Q: The target is a DUF4364 domain-containing protein from Eubacteriales.

Target sequence: MAEAFTAGVKPGGLTDDTQIRILLCYLVKTAGSLTRDTLQGALLQEQLVNYFEFADALADVEKQQLVTKEEDGRYSITEKGSTVADTLALDLPRTVRESAIRAVMQIQSWRHKAAMNRAHVEEKDGSYTVWCAIGDLGSDVFRLQLAMPDKLTAETIKNNFTAHGSEIYSKVMDMLTQPSTEEDRPPVALL

Starting minibinder sequence: MSPAARREYERLDRAFERALERMRREGISHQAATDAVYDRIMRLFDLVDPTDREIRLLSRIYASFYEGDFDRARRYLDQLGEAVA

Structure prediction before any mutation:
Amino acid sequence: MAEAFTAGVKPGGLTDDTQIRILLCYLVKTAGSLTRDTLQGALLQEQLVNYFEFADALADVEKQQLVTKEEDGRYSITEKGSTVADTLALDLPRTVRESAIRAVMQIQSWRHKAAMNRAHVEEKDGSYTVWCAIGDLGSDVFRLQLAMPDKLTAETIKNNFTAHGSEIYSKVMDMLTQPSTEEDRPPVALL
Amino acid sequence: MSPAARREYERLDRAFERALERMRREGISHQAATDAVYDRIMRLFDLVDPTDREIRLLSRIYASFYEGDFDRARRYLDQLGEAVA
């Protein structure tokens, strides 16, 4: 039983059940409202706990009302949990606290980007149009409309944009925001 | 107060305001601006040993920024400036 709880935890990770619970309170208080997937990803990516330790600890802090699960599935800190974090965070190694917060922020950035990439295929009169968009602040900040002769190509574009739209957008913006150069001017031979 | 922490705060402050200006004037996306602020925050973690209060403020600056509440993000950044002064 105890050996299974330490499997997959690197040297210097957390093996004390109390420390794991304090860490969860610290993360939810520090980063604000967090999903289970973000908490899980942060702790497992940094190898601070194994999956079973994570699952048990999260269930326990919710049962003890140290965190509360909102209707949207996010966890928020309670007053009791905030007190635990404030008074007991120094019981955690500094490197553990810092690593966990960095991982939370990194995962939030990734998940936020992935959720904003939308695409669909529209068929009209035997033609296909791929509509791609990146949403931001309740509106679209980037849109592609691509006319395609066949459905298979249209579906490929849709899938690639859903998976890689943020990277595509970044590359497009890099090209569009480059300063103008002499190469951008009409050939001198026309003067 | 660490001169290194003050210097990195000033760099974050400039990056924050530049990101907002680029959204308004250059039309970069909110996500691109958030990435720039994120990158500067992560460098601060690498170069300075922040206190737990500073870590909380950095996390809340980031969260407020990506939520689009730039006034709240500015207020947290000001609090960070006070903490490192």
């Amino acid at each position: 039983m105890a050996e299974a709880f330490t499997a997959g935890v690197k040297p210097g990770g957390l093996t004390d059940d109390t420390q794991i619970r304090i860490l969860l309170c610290y993360l939810v208080k520090t980063a604000g409202s967090l999903t289970r997937d973000t908490l899980q990803g942060a702790l497992l990516q940094e190898q601070l706990v194994n999956y079973f330790e994570f699952a048990d600890a999260l269930a326990d802090v919710e049962k003890q009302q140290l965190v509360t699960k909102e209707e949207d599935g996010r966890y928020s800190i309670t007053e009791k949990g905030s007190t635990v974090a404030d008074t007991l965070a120094l019981d955690l190694p500094r490197t553990v606290r810092e690593s966990a917060i960095r991982a939370v922020m990194q995962i939030q950035s990734w998940r936020h980007k992935a959720a904003m990439n939308r695409a669909h295929v529209e068929e009209k009169d035997g033609s296909y149009t791929v509509w791609c968009a990146i949403g931001d602040l309740g509106s679209d900040v980037f849109r592609l409309q691509l006319a395609m002769p066949d459905k298979l190509t249209a579906e490929t574009i849709k899938n690639n944009f859903t998976a890689h739209g943020s990277e595509i957008y970044s590359k497009v913006m890099d090209m569009l925001t480059q300063p103008s150069t002499e190469e951008d001017r009409p050939p001198v031979a026309l003067l | 107060m660490s001169p290194a922490a003050r210097r990195e705060y000033e760099r974050l402050d400039r990056a924050f305001e530049r990101a907002l200006e680029r959204m308004r004037r250059e039309g970069i996306s909110h996500q691109a601006a958030t990435d720039a602020v994120y990158d500067r925050i992560m460098r601060l973690f690498d170069l300075v040993d922040p206190t737990d209060r500073e870590i909380r403020l950095l996390s809340r600056i980031y969260a407020s920024f990506y939520e689009g509440d730039f006034d709240r993000a500015r207020r947290y950044l000001d609090q960070l400036g006070e903490a490192v002064a």

A: All structures and binding effects discussed here are computed predictions, not experimental measurements.

Q: What do D49E and R60K do to the starting binder?

A: This mutant underperforms in silico. Neither it nor the starting design can be placed reliably on the target, so contacts cannot explain the result. The starting design remains the parent, meaning the best design so far, on which each mutant is built.

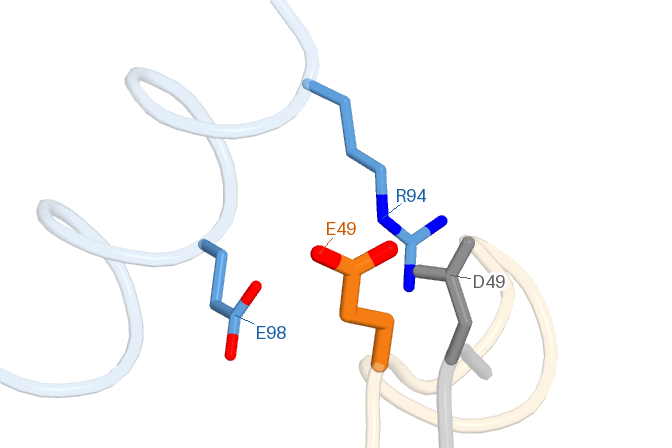
D49E is shown with target Arg94 and Glu98, with the old side chain gray, the new one orange and target residues blue. Here and below, any dashes link polar atoms that lie close in one sampled model; the text goes by what most predictions agree on, which may be fewer bonds.

Q: What about T34S with D49P?

A: The predicted effect is negative, and both changes are dropped. With helix 2 and the following loop altered, the binding mode is still unresolved.

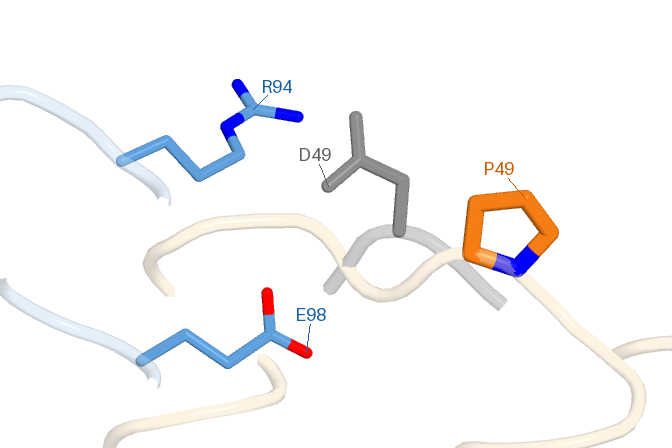
D49P is shown with target Arg94 and Glu98.

Q: How does M42W fare?

A: It underperforms the parent in silico, so Met42 stays. The bulkier side chain on helix 2 yields no dependable complex to interpret.

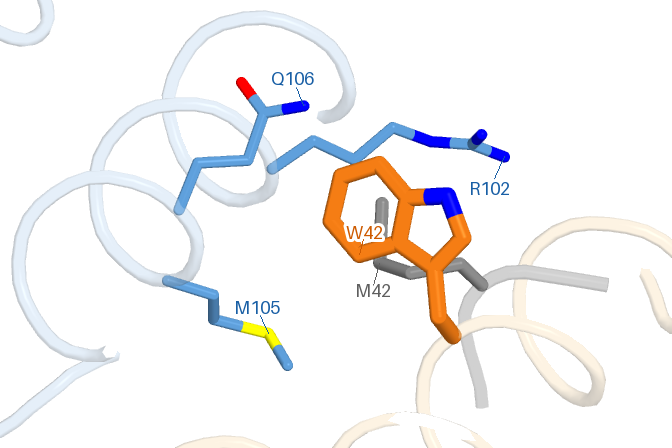
M42W is shown with target Arg102, Met105 and Gln106.

Q: And D49R?

A: This mutant outperforms in silico and becomes the parent. The binder now has a credible position on the target, with its loop residue Arg49 near target Arg94. Two positive charges would ordinarily repel, so that contact does not explain the gain.

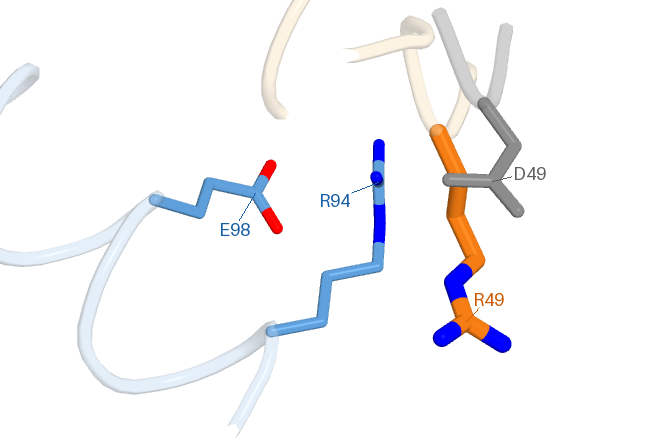
D49R is shown with target Arg94 and Glu98.

Q: What happens with Y38W?

A: The predicted effect is about neutral, so Tyr38 stays. From helix 2, tyrosine lies against target Met105, Gln106 and Ser109, while tryptophan keeps only the latter two. Other contacts shift both ways: binder Arg49 gains a salt bridge to target Glu98, for example, while binder Pro50 loses a backbone hydrogen bond to target Arg94. These may offset each other.

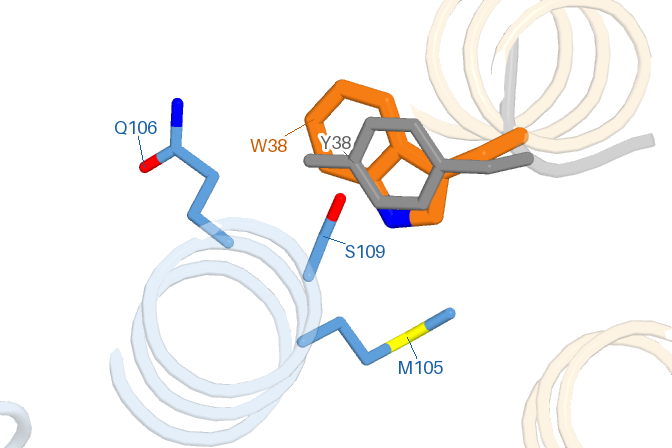
Y38W is shown with target Met105, Gln106 and Ser109.

Q: What do M1S and F45M do together?

A: The mutant roughly matches the parent in silico and is not kept. Binder position 1 has no lasting target contact in either form. On helix 2, Phe45 spans target Glu98, Ile101, Arg102 and Met105. Methionine touches only Arg102 but adds a backbone hydrogen bond to it, perhaps compensating.

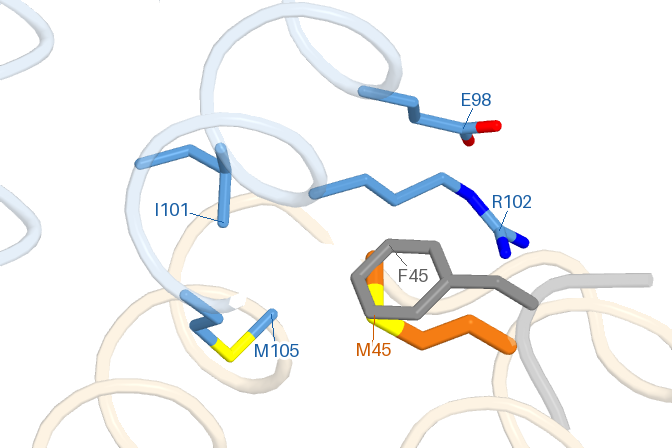
F45M is shown with target Glu98, Ile101, Arg102 and Met105.

Q: How about I55M with R56M?

A: The predicted effect is strongly positive, and both helix 3 changes enter the parent. Binder position 55 switches from target Ile101 to Glu98, while position 56 stays against target Thr30. Flexible methionines may fit better, and removing a positive charge may suit a surface rich in arginine and lysine, but neither change can be credited alone.

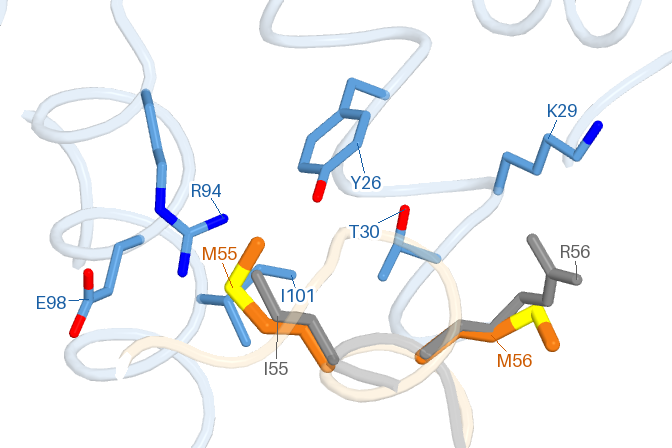
I55M and R56M are shown with target Tyr26, Lys29, Thr30, Arg94, Glu98 and Ile101.

Q: What does M55K do?

A: It underperforms in silico, leaving Met55 in place. Lysine keeps the contact with target Glu98 and adds Ile101, but brings a positive charge close to target Arg94. Repulsion is a plausible cause. Binder Pro50 also loses its hydrogen bond to that arginine, and binder Phe45 loses touch with target Glu98.

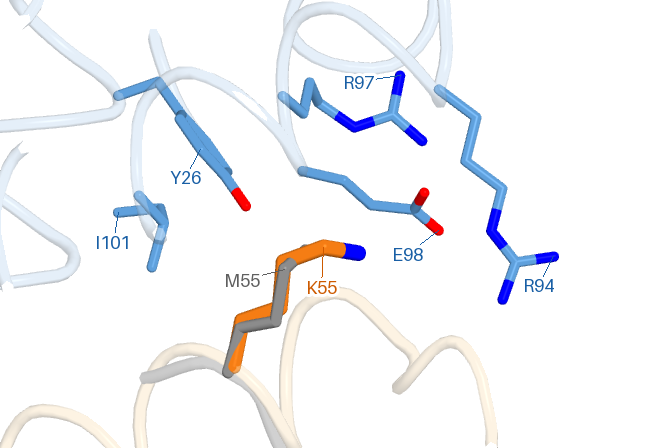
M55K is shown with target Tyr26, Arg94, Arg97, Glu98 and Ile101.

Q: And S29T?

A: The predicted effect is positive, so Thr29 is carried forward. Serine and threonine both rest against target Tyr169 from the loop before helix 2. Nearby, binder Gln31 gains a backbone hydrogen bond to target Asp136 while losing its packing against target Ser166. The added methyl group may adjust how the start of the helix sits.

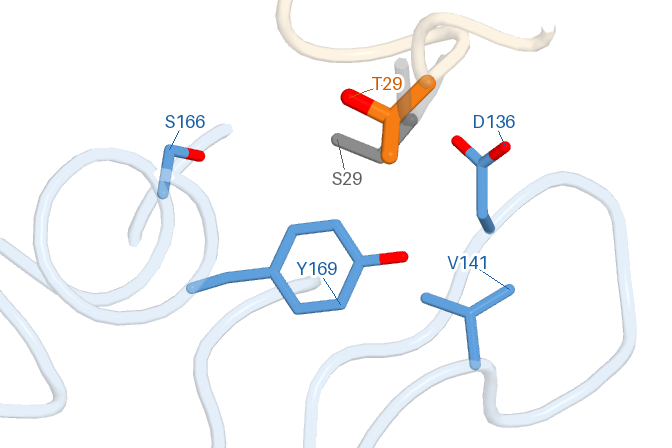
S29T is shown with target Asp136, Val141, Ser166 and Tyr169.

Q: What comes of A32Q with Y66I?

A: Together they outperform the parent in silico, and both are kept. On helix 2, Gln32 reaches target Tyr169, where alanine has no stable contact. On helix 3, Ile66 preserves tyrosine's packing against target Gln108 and His112, without the hydrogen bond to Gln108. Binder Phe45 loses target Met105, and binder Tyr62 loses a hydrogen bond to the target Ser109 backbone. The new contact may outweigh these losses, though the two changes' contributions cannot be separated.

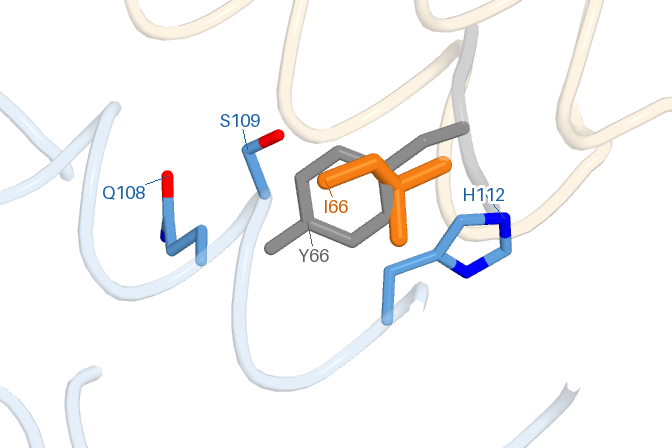
Y66I is shown with target Gln108, Ser109 and His112.

Q: What about D52E and S59V?

A: Their predicted effect is roughly neutral, and the parent stands. Both are on helix 3. Like aspartate, Glu52 touches and hydrogen-bonds to target Tyr26 and forms a salt bridge with target Arg97. Binder Val59 sits against target Thr30, Ala31 and Met105, which serine only grazes, yet the pair shows no net benefit.

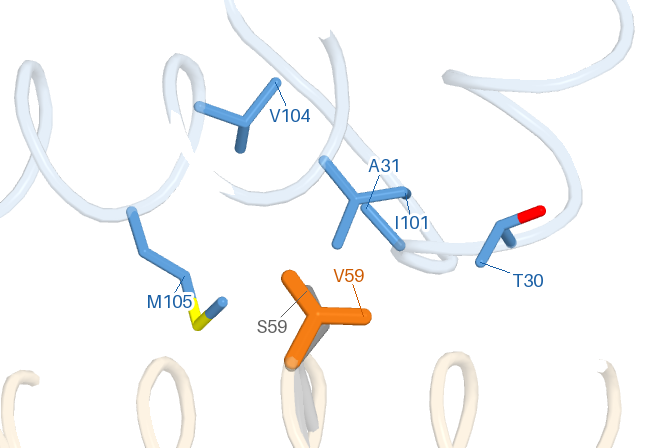
S59V is shown with target Thr30, Ala31, Ile101, Val104 and Met105.

Q: How do R60Q and Y62R fare?

A: This helix 3 mutant underperforms in silico and is discarded. Binder Arg60 hydrogen-bonds to the backbone of target Lys29 and Thr30, whereas the shorter glutamine merely brushes that region. Binder Tyr62 covers target Met105 and Ser109; arginine trades Ser109 for packing and a hydrogen bond with target Gln108. Among other shifts, binder Asp35 loses its salt bridge to target Lys113, while binder His30 gains a hydrogen bond to target Asp136. The losses seem to dominate, but either change could be responsible.

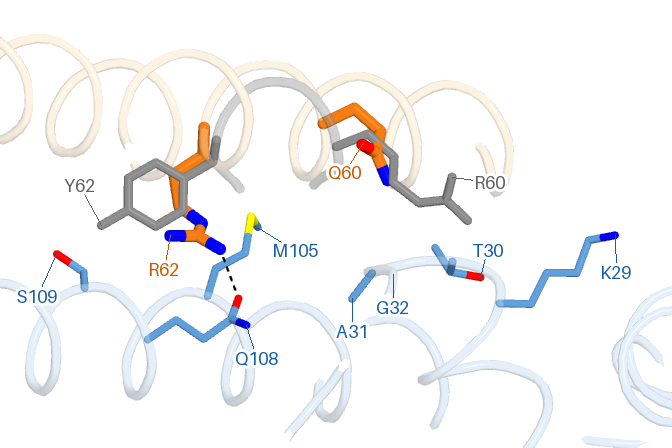
Y62R and R60Q are shown with target Lys29, Thr30, Ala31, Gly32, Met105, Gln108 and Ser109.

Q: And F45L?

A: It performs about as well as the parent in silico, so Phe45 stays. Phenylalanine meets target Glu98 and Arg102; leucine keeps only Arg102, adding a backbone hydrogen bond, while binder Met55 picks up target Ile101. As with methionine earlier, the aromatic ring appears dispensable.

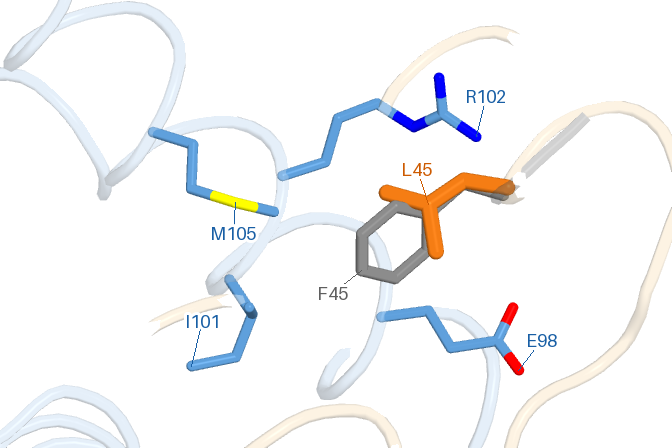
F45L is shown with target Glu98, Ile101, Arg102 and Met105.

Q: What happens with Y38H and D52V?

A: The predicted effect is negative, and neither is retained. Binder His38 keeps target Met105 but loses tyrosine's reach to Gln106 and Ser109. Binder Val52 cannot make aspartate's hydrogen bond to target Tyr26 or its salt bridge to target Arg97. Either loss could account for the result.

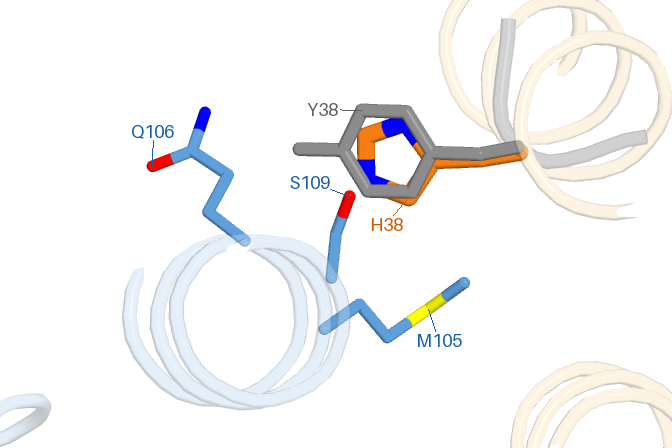
Y38H is shown with target Met105, Gln106 and Ser109.

Q: How about Q31I with D52T?

A: The pair underperforms in silico, so the parent is unchanged. On helix 2, Ile31 keeps target Lys113 and adds Met116, but forfeits glutamine's hydrogen bonds to target Asn117, Ser166 and Asp136. Binder Thr52 only skims target Tyr26 and Arg97, without aspartate's bonds. Lost polar interactions probably matter, although the cost of each change is unknown.

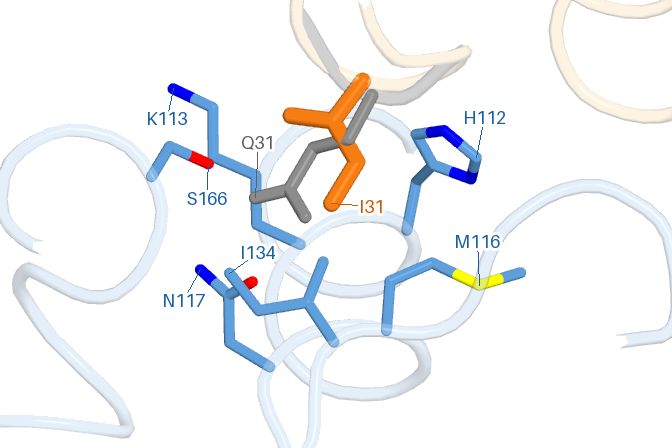
Q31I is shown with target His112, Lys113, Met116, Asn117, Ile134 and Ser166.

Q: What does D46E do?

A: Its predicted effect is essentially neutral, and Asp46 stays. This helix 2 aspartate forms a salt bridge with target Arg102, while glutamate finds no consistent partner. That suggests the bridge contributes little.

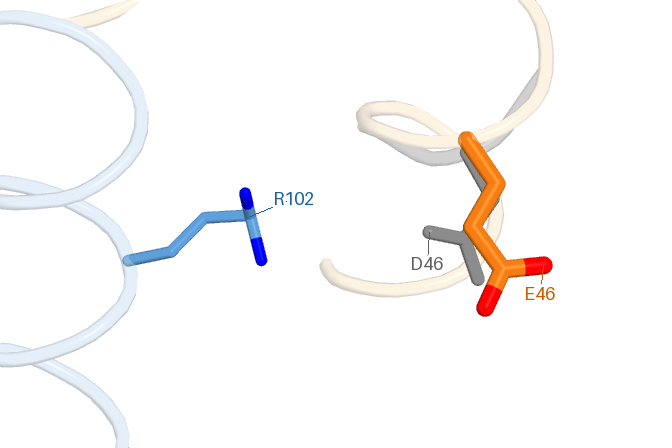
D46E is shown with target Arg102.

Q: And L58Q?

A: It underperforms by a wide margin in silico and is dropped. Binder Leu58, on helix 3, makes only glancing contact with target Met105, yet the mutant can no longer be positioned reliably. Leucine may support the binder's own hydrophobic core, which a polar glutamine could disturb.

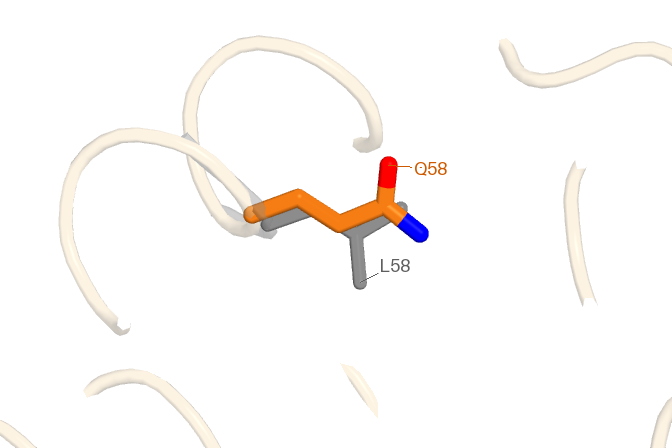
L58Q is shown laid onto the parent's pose, with no target residue close enough to be drawn.

Q: Which design is best overall?

A: The one carrying S29T, A32Q, D49R, I55M, R56M and Y66I. It far outperforms the start in silico, and its interface is predicted with confidence.

Final sequence: MSPAARREYERLDRAFERALERMRREGITHQQATDAVYDRIMRLFDLVRPTDREMMLLSRIYASFIEGDFDRARRYLDQLGEAVA

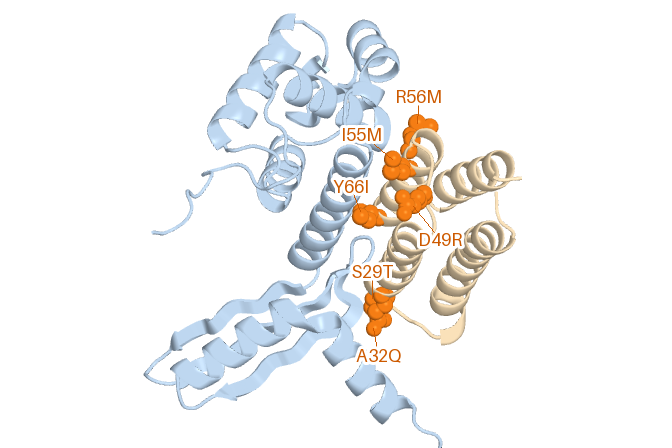
The final complex is shown with the target pale blue, the binder pale orange and side chains that differ from the start as orange spheres.

Q: What does this target want from a binder?

A: The predictions favor hydrophobic and aromatic side chains along the target helix from Glu98 to His112, supplied by binder Tyr38, Ile41, Met42, Phe45, Met55, Tyr62 and Ile66, with binder Met56 against target Thr30. Binder position 38 tolerates tryptophan, and position 45 leucine or methionine.

Around that patch, they favor polar partners: binder Gln31 for target Asn117, Asp136 and Ser166, an acidic residue at binder position 52 for target Tyr26 and Arg97, and binder Arg60 for the target backbone at Lys29 and Thr30. Binder Thr29 and Gln32 meet target Tyr169. The support for binder positions 31, 32, 52, 56, 60, 62 and 66 comes from paired changes, so it is less certain. Arginine is also preferred at binder position 49, for unclear reasons.

The predictions disfavor lysine at binder position 55, mutants that strip away those polar partners and, especially, glutamine in place of binder Leu58.